# Side-chain swaps in a nanobody against a Klebsiella protein

The target is the BapA/Bap/LapF family prefix-like domain-containing protein of Klebsiella pneumoniae.

Target sequence: MKNINITAKDTGVKYTVDGNLVNLNTQSVVVLHIKREDISSFSRQGNDLVLKINDGSTLTLKDFFVNDANGHHSDLVLQDDDSGALWWLEGAGTSDAHYSLISDI

Starting nanobody, numbered sequentially like the target: QVQLQESGGGLVQAGGSLRLSCAASGSSISDYSMGWYRQAPGKEREFVATINRLFIAKYADSVKGRFTISRDNAKNTVYLQMNSLKPEDTAVYYCAVGTKFFVRRLEDADYWGQGTQVTVSS

This is the structural model for those sequences.
Amino acid sequence: MKNINITAKDTGVKYTVDGNLVNLNTQSVVVLHIKREDISSFSRQGNDLVLKINDGSTLTLKDFFVNDANGHHSDLVLQDDDSGALWWLEGAGTSDAHYSLISDI
Amino acid sequence: QVQLQESGGGLVQAGGSLRLSCAASGSSISDYSMGWYRQAPGKEREFVATINRLFIAKYADSVKGRFTISRDNAKNTVYLQMNSLKPEDTAVYYCAVGTKFFVRRLEDADYWGQGTQVTVSS
Repeated sequence: MKNINITAKDTGVKYTVDGNLVNLNTQSVVVLHIKREDISSFSRQGNDLVLKINDGSTLTLKDFFVNDANGHHSDLVLQDDDSGALWWLEGAGTSDAHYSLISDI
Repeated sequence: QVQLQESGGGLVQAGGSLRLSCAASGSSISDYSMGWYRQAPGKEREFVATINRLFIAKYADSVKGRFTISRDNAKNTVYLQMNSLKPEDTAVYYCAVGTKFFVRRLEDADYWGQGTQVTVSS
């Protein structure tokens, strides 16, 4: 996957990576340039978030579920580049996982 | 209770740059949305920029492309980088925080700073 945008939650430092395996060095906000409908499933593998893409590829966000000192893990946002919509994945790794639209508020 | 202190204001020539800082105390800003507002003499206080806890930023049309809001939660501080300044940017700049997902309207702000003067000369 290309153009993965990462912001470190502690400092606000931003960087971009490409690949199918992303190591998160600290709790982060991860923005993927992909539509919700193009992701077939999410799973938690230990501390990692694994996405299965409809094209048969996978993306692994390593250490996504590692908590900071305040008990917060990383966050995932999907950006639909056609519409500009931003969808926040709430409840990642739980049975209550769902998307919230955050671009229009 | 959150207390906010702005700094970095001053006198600058048109086309110049300033960086404003807003240092928070009393609570961590990591769970708050942050905003910058400004008020010129005789005018209503107006929205400039906001950044939420997911680092999503929004700007007033008059400053898009010239101003950049950022936050450093480890330093409990919010910044406003102001480039290509114009005389119409002259105002007192206020930082504000709130619990809403964005702090855009005046009523969205729960706590306000005391303000810092920015003066842009032609």

All structures and binding outcomes here are computed predictions, not measurements.

## 1. Ser30Asn

Swapping the binder's Ser30, in CDR1, for asparagine gives a variant predicted to bind worse. Both side chains only graze the target's Asn70. Elsewhere, binder Lys58 loses its hydrogen bond to the backbone of target Ser103, and binder Phe101 leaves target Ile105. Nothing at the swapped position explains these changes. The starting design remains the template, the best design so far, on which each variant is built.

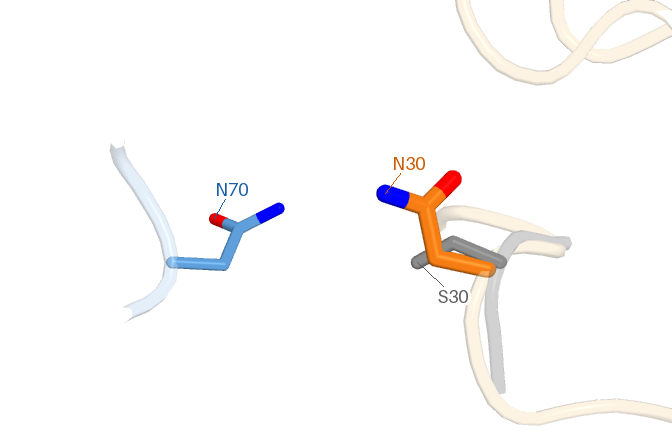
Ser30Asn near target Asn70, with the old side chain in gray, the new one in orange and target residues in blue. Dashes in these pictures mark polar contacts in a single prediction; a bond that most other predictions lack is treated as absent in the text.

## 2. Ile56Val

With Ile56Val in CDR2, the design ranks about the same. Isoleucine rests against the target's Leu86 and Ile102, while the shorter valine reaches only Leu86. Binder Phe102 picks up target Ile102, which may compensate. The Lys58 and Phe101 contacts lost in variant 1 disappear here too, so their loss alone does not explain that earlier decline. The template keeps isoleucine.

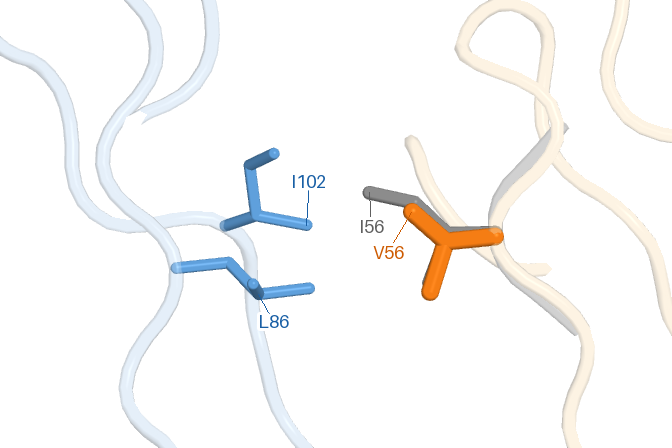
Ile56Val beside target Leu86 and Ile102.

## 3. Ser30Leu, Asp31Glu, Phe55Pro and Phe101Leu

These four swaps together rank far worse and are discarded. No reliable pose emerges, so we can reason only from the template. There, the binder's Ser30 and Asp31 are peripheral, but its Phe55 in CDR2 lies against target Thr7, Lys9 and Gly12, and its Phe101 in CDR3 meets target Trp88, Ile102 and Ile105. Removing both rings is a plausible cause, although no swap can be singled out.

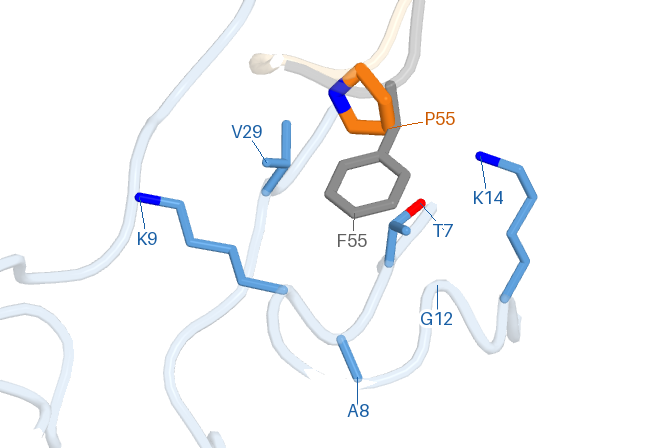
Phe55Pro laid onto the template's pose, with target Thr7, Lys9, Gly12 and their neighbors.

## 4. Leu54Ile

Leu54Ile, in CDR2, makes the modelled interaction much weaker. The template's leucine sits against target Asp75 and Trp88, whereas the variant cannot be placed with confidence. Isoleucine is the same size but branches closer to the backbone, which suggests that shape matters here beyond hydrophobicity. Leucine stays.

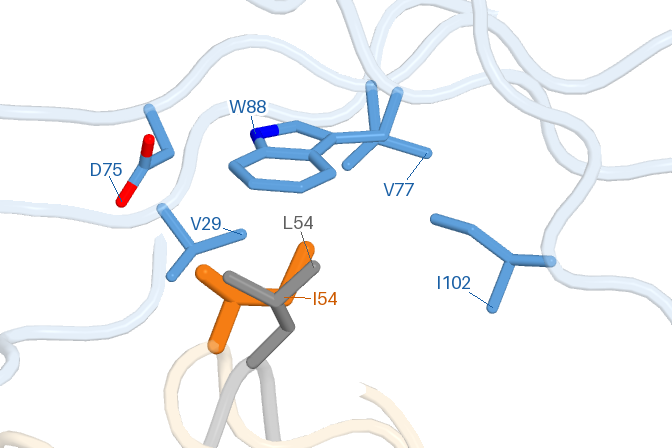
Leu54Ile with target Val29, Asp75, Val77, Trp88 and Ile102.

## 5. Lys58Glu

The CDR2 charge reversal Lys58Glu is predicted to bind far worse, and its pose is uncertain. Lysine donates a hydrogen bond to the backbone of target Ser103, which a charged glutamate cannot do. The target's acidic Asp104 comes next in the chain, so repulsion may contribute. The template retains lysine.

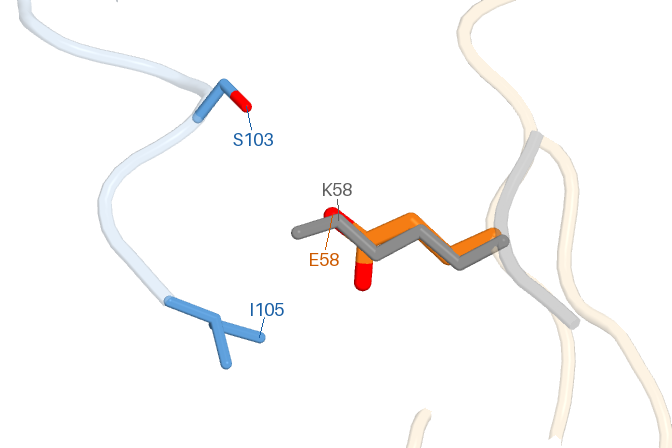
Lys58Glu near target Ser103 and Ile105.

## 6. Leu54Ala

Trimming the binder's Leu54 to alanine also ranks far worse, with no dependable pose. A methyl group probably cannot cover the surface that leucine covers on target Asp75 and Trp88. Together with Leu54Ile, this suggests a site that needs both leucine's reach and its shape. The swap is dropped.

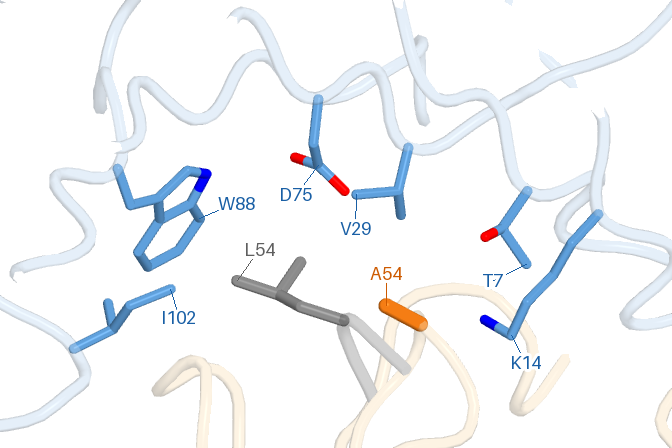
Leu54Ala with target Val29, Asp75, Trp88 and surrounding residues.

## 7. Arg53Lys, Ile56Phe, Phe101Trp and Glu107Ser

With these four swaps, the modelled interaction gets stronger, and the variant becomes the template. In CDR2, Lys53 settles against target Trp88, which arginine only brushed. Phe56 keeps isoleucine's contacts with target Leu86 and Ile102 and extends to Val31 and Val77, a hydrophobic patch well suited to a large nonpolar ring.

In CDR3, Trp101 keeps target Trp88 and Ile102, trades Ile105 for Ser103, and hydrogen-bonds to the backbone of target Leu101. Tryptophan's ring NH offers a donor that phenylalanine lacks. Binder position 107 makes no lasting contact before or after.

The neighbors adjust too. Binder Phe55 gains a backbone hydrogen bond to target Lys14, and binder Phe102 shifts from target Ile105 toward Ile102 and Ser103. Binder Lys58 gives up target Ser103 and, like binder Arg104, forms a salt bridge with target Asp104 in this model. The larger rings are appealing explanations, but the gain belongs to the group.

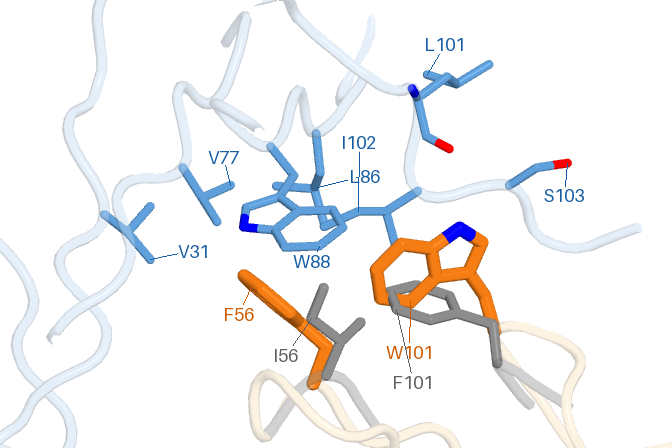
Phe101Trp and Ile56Phe with target Val31, Val77, Leu86, Trp88 and Leu101 to Ser103.

## 8. Leu54Glu, Phe55Leu, Trp101Phe and Arg104Phe

This combination is predicted to bind far worse and yields no trustworthy pose. Glu54 would bring a negative charge to where leucine touches target Val29, Trp88 and the acidic Asp75. The other swaps remove the binder's ring at 55, its hydrogen bond donor at 101, and Arg104's pairing with target Asp104 in CDR3. Any of these could matter, and none is kept.

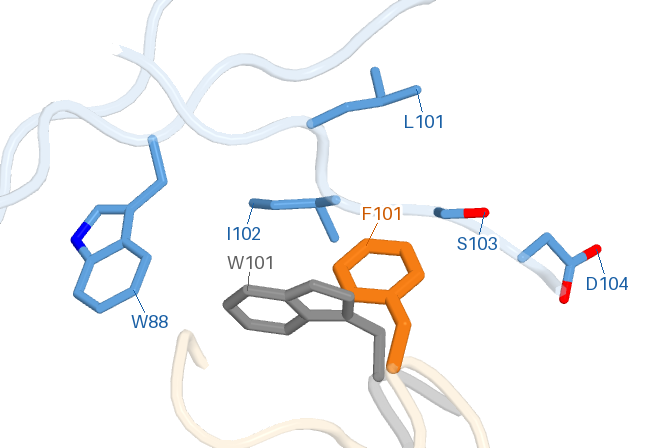
Trp101Phe laid onto the template's pose, with target Trp88 and Leu101 to Asp104.

## 9. Phe55Leu

On its own, Phe55Leu ranks far worse, leaving the pose unresolved and the template unchanged. Phenylalanine lies over target Thr7, Lys9 and Gly12. Because glycine has no side chain, it exposes backbone that a flat ring can cover closely, and branched leucine probably fits less well. This swap alone could account for the previous variant's decline.

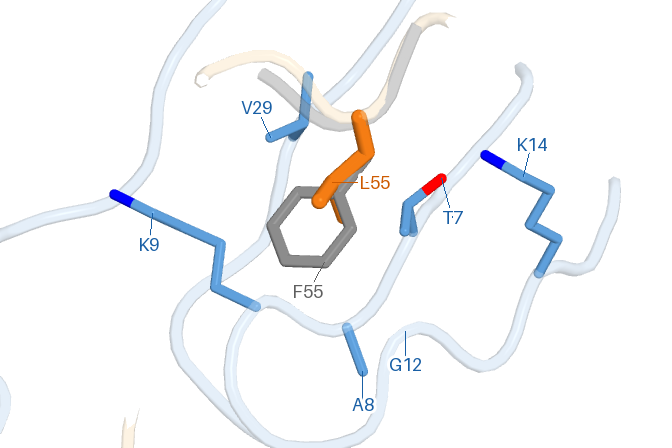
Phe55Leu laid onto the template's pose, with target Thr7, Lys9, Gly12 and Lys14.

## 10. Phe102Tyr

Adding a hydroxyl in CDR3 through Phe102Tyr makes the modelled interaction much weaker. The template's ring nestles against target Ile102, Ser103 and Asp104, but the variant has no convincing placement. The hydroxyl may be crowded, or buried without a partner, though the contacts cannot settle this. Phenylalanine remains.

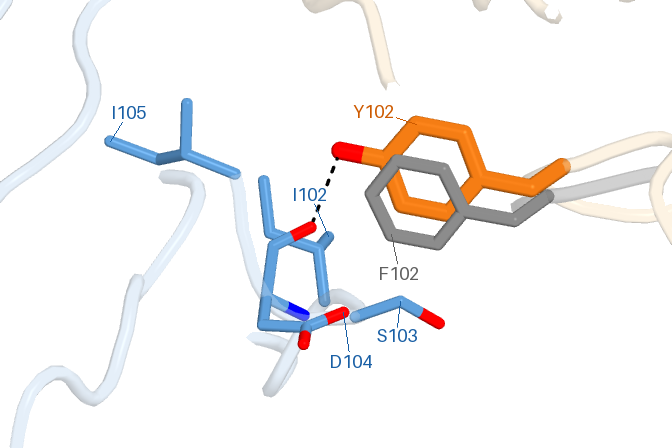
Phe102Tyr beside target Ile102 to Ile105.

## 11. Phe55Met

The Phe55Met variant is predicted to bind far worse and is set aside, again without a reliable pose. Methionine is hydrophobic and flexible enough to adapt, yet it offers no rigid, flat face to target Thr7, Lys9 and Gly12. The ring itself appears to matter.

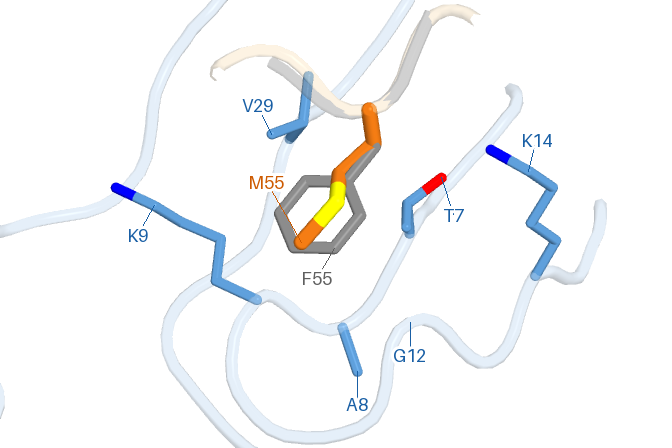
Phe55Met laid onto the template's pose, with target Thr7, Lys9, Gly12 and nearby residues.

## 12. Phe56Ile, Ala57Thr, Trp101Phe and Arg104Thr

Made together, these swaps rank far worse, and the template stands. With no credible pose, the likely costs are reduced coverage of target Val31 and Val77, the lost hydrogen bond to target Leu101, and the lost salt bridge to target Asp104. The binder's Ala57, in CDR2, had no persistent contact. Ile56 and Phe101 both belonged to the starting design, so neither rules out a pose in every context.

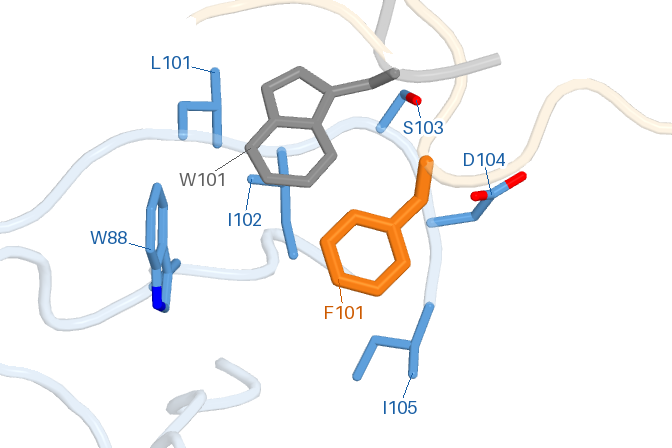
Trp101Phe with target Trp88 and Leu101 to Ile105.

## 13. Leu54Tyr, Phe56Leu, Lys58Ser and Arg104Asn

The modelled interaction gets much weaker with this set, which is not carried forward. The pose is undetermined, but Tyr54 may crowd target Val29, Asp75 and Trp88, while Leu56 offers the hydrophobic patch less surface. Ser58 and Asn104 remove the binder's positive charges facing target Asp104. These effects cannot be separated.

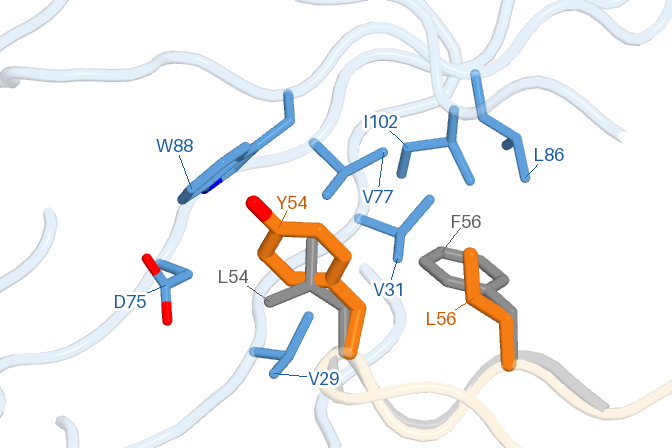
Phe56Leu and Leu54Tyr laid onto the template's pose, with target Val29, Val31, Asp75, Val77, Leu86, Trp88 and Ile102.

## 14. Phe55Ile

Phe55Ile ranks far worse and cannot be positioned reliably, so the template keeps its ring. Leucine, methionine and isoleucine now tell the same story at binder position 55: the surface around target Gly12 seems to need a broad aromatic face that these nonpolar chains cannot supply.

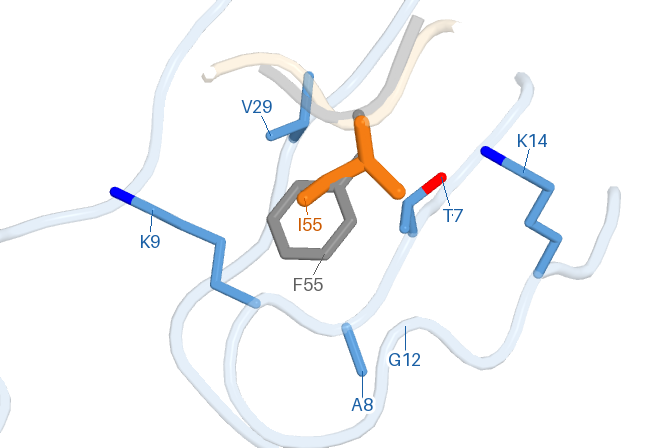
Phe55Ile laid onto the template's pose, with target Thr7 to Lys9, Gly12, Lys14 and Val29.

## 15. Leu54Ala, Lys58Arg, Phe102Tyr and Arg104Ala

This variant is predicted to bind far worse and is discarded, with no clear pose. Leu54Ala and Phe102Tyr each caused a large decline alone. We therefore learn little about Arg58, which preserves a positive charge for target Asp104, or about Ala104, which removes one.

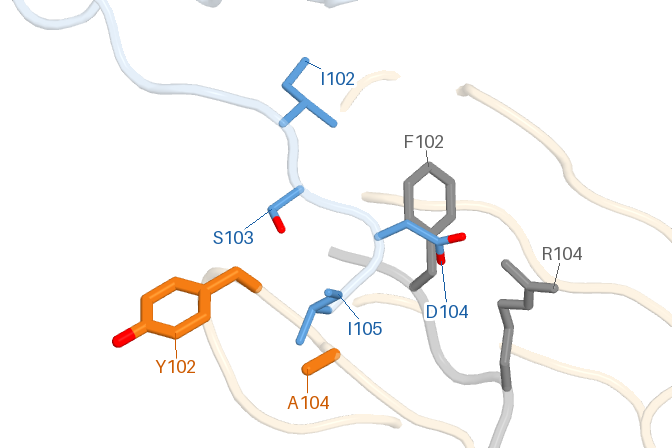
Phe102Tyr and Arg104Ala laid onto the template's pose, with target Ile102 to Ile105.

## 16. Val103Leu

With Val103Leu in CDR3, the design ranks better and becomes the template. Neither side chain makes a sustained contact with the target, though binder Leu54 now also reaches target Ile102. Leucine might influence the shape of the loop carrying the binder's Trp101 and Phe102, but the contacts do not establish a cause.

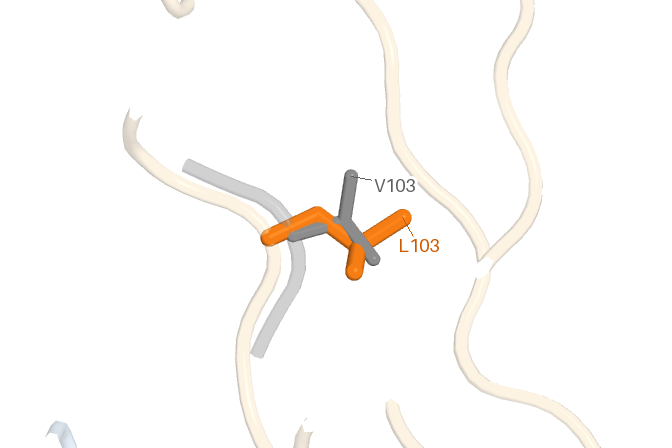
Val103Leu, with no target residue close enough to be drawn.

## 17. Leu54Phe, Phe55Met, Phe56Val and Arg104Phe

These swaps leave the modelled interaction much weaker and the pose in doubt, so the template is unchanged. Phe55Met was already costly alone. In addition, Phe54 may be too bulky beside target Trp88, Val56 probably covers less of the hydrophobic patch, and Phe104 cannot form a salt bridge with target Asp104. Their individual shares are unknown.

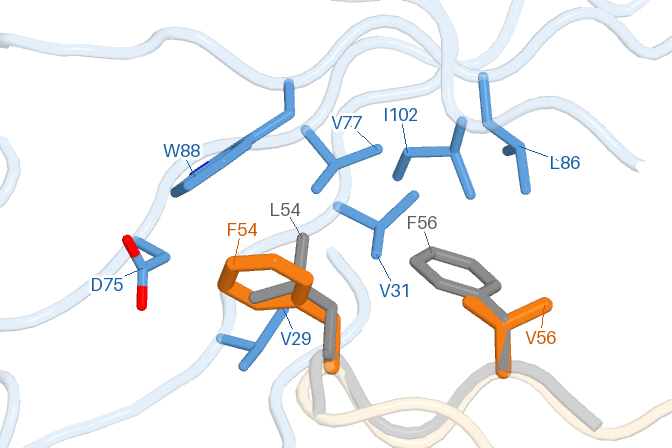
Leu54Phe and Phe56Val laid onto the template's pose, with target Val29, Val31, Asp75, Val77, Leu86, Trp88 and Ile102.

## 18. Phe55Trp

The Phe55Trp variant is predicted to bind better and becomes the template. Tryptophan retains the contacts with target Thr7, Lys9 and Gly12, adds Thr11, and hydrogen-bonds to the backbone of Lys9. Meanwhile, binder Leu54 loses target Ile102, and the binder's framework residue Asn73 loses its hydrogen bonds to the backbone of target Lys9 and Asp10. A wider ring with its own donor apparently outweighs those losses, consistent with the poor showing of nonaromatic residues here.

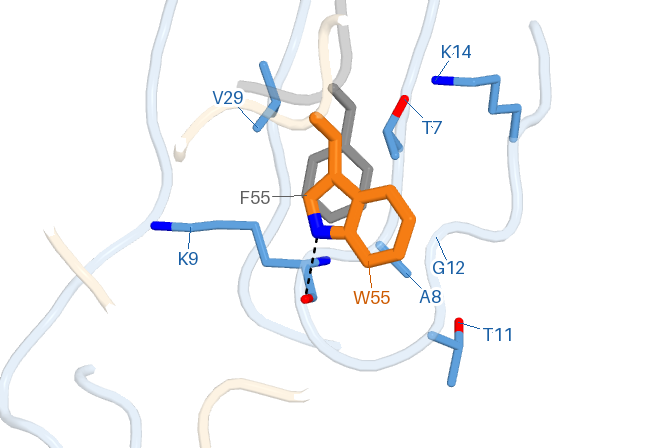
Phe55Trp with target Thr7, Lys9, Thr11, Gly12 and their neighbors.

## What the target wants from a binder

The best design is variant 18, carrying Arg53Lys, Phe55Trp, Ile56Phe, Phe101Trp, Val103Leu and Glu107Ser. It ranks far better than the starting nanobody, and its interface is predicted with confidence.

Final sequence: QVQLQESGGGLVQAGGSLRLSCAASGSSISDYSMGWYRQAPGKEREFVATINKLWFAKYADSVKGRFTISRDNAKNTVYLQMNSLKPEDTAVYYCAVGTKWFLRRLSDADYWGQGTQVTVSS

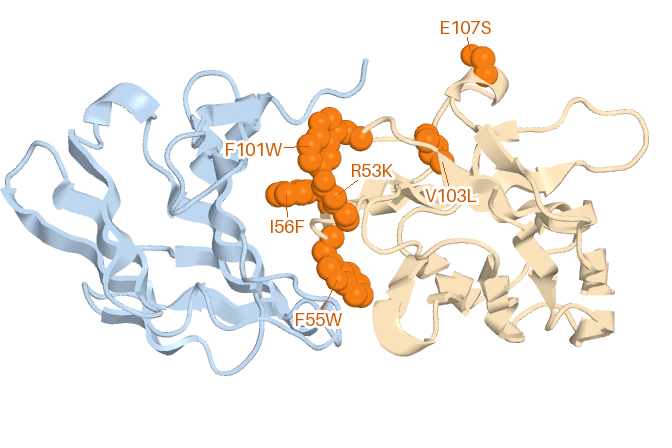
The final complex, with the target in pale blue, the binder in pale orange and the side chains that differ from the start as orange spheres.

In the binder's CDR2, the predictions favor leucine at 54, fitted against target Val29, Asp75 and Trp88, and an aromatic ring at 55, preferably tryptophan, over the target's Thr7 to Gly12 stretch. Phe56 covers target Val31, Val77, Leu86 and Ile102, while Lys53 rests on target Trp88.

In CDR3, they favor Trp101 against target Trp88 and Ile102, hydrogen-bonded to the backbone of Leu101, and Phe102 along target Ile102 to Asp104. Leucine at binder position 103 helps without a steady contact. The binder's Lys58 and Arg104 supply positive charge to target Asp104. Support for Lys53, Phe56, Trp101 and Arg104 comes only from grouped swaps and modelled contacts, so it is less certain.

The predictions argue against isoleucine or alanine at binder position 54, nonaromatic residues at 55, glutamate at 58, tyrosine at 102 and, less strongly, asparagine at 30. Overall, they favor closely fitted nonpolar side chains, broad rings that can also hydrogen-bond to the target's backbone, and positive charge beside its Asp104.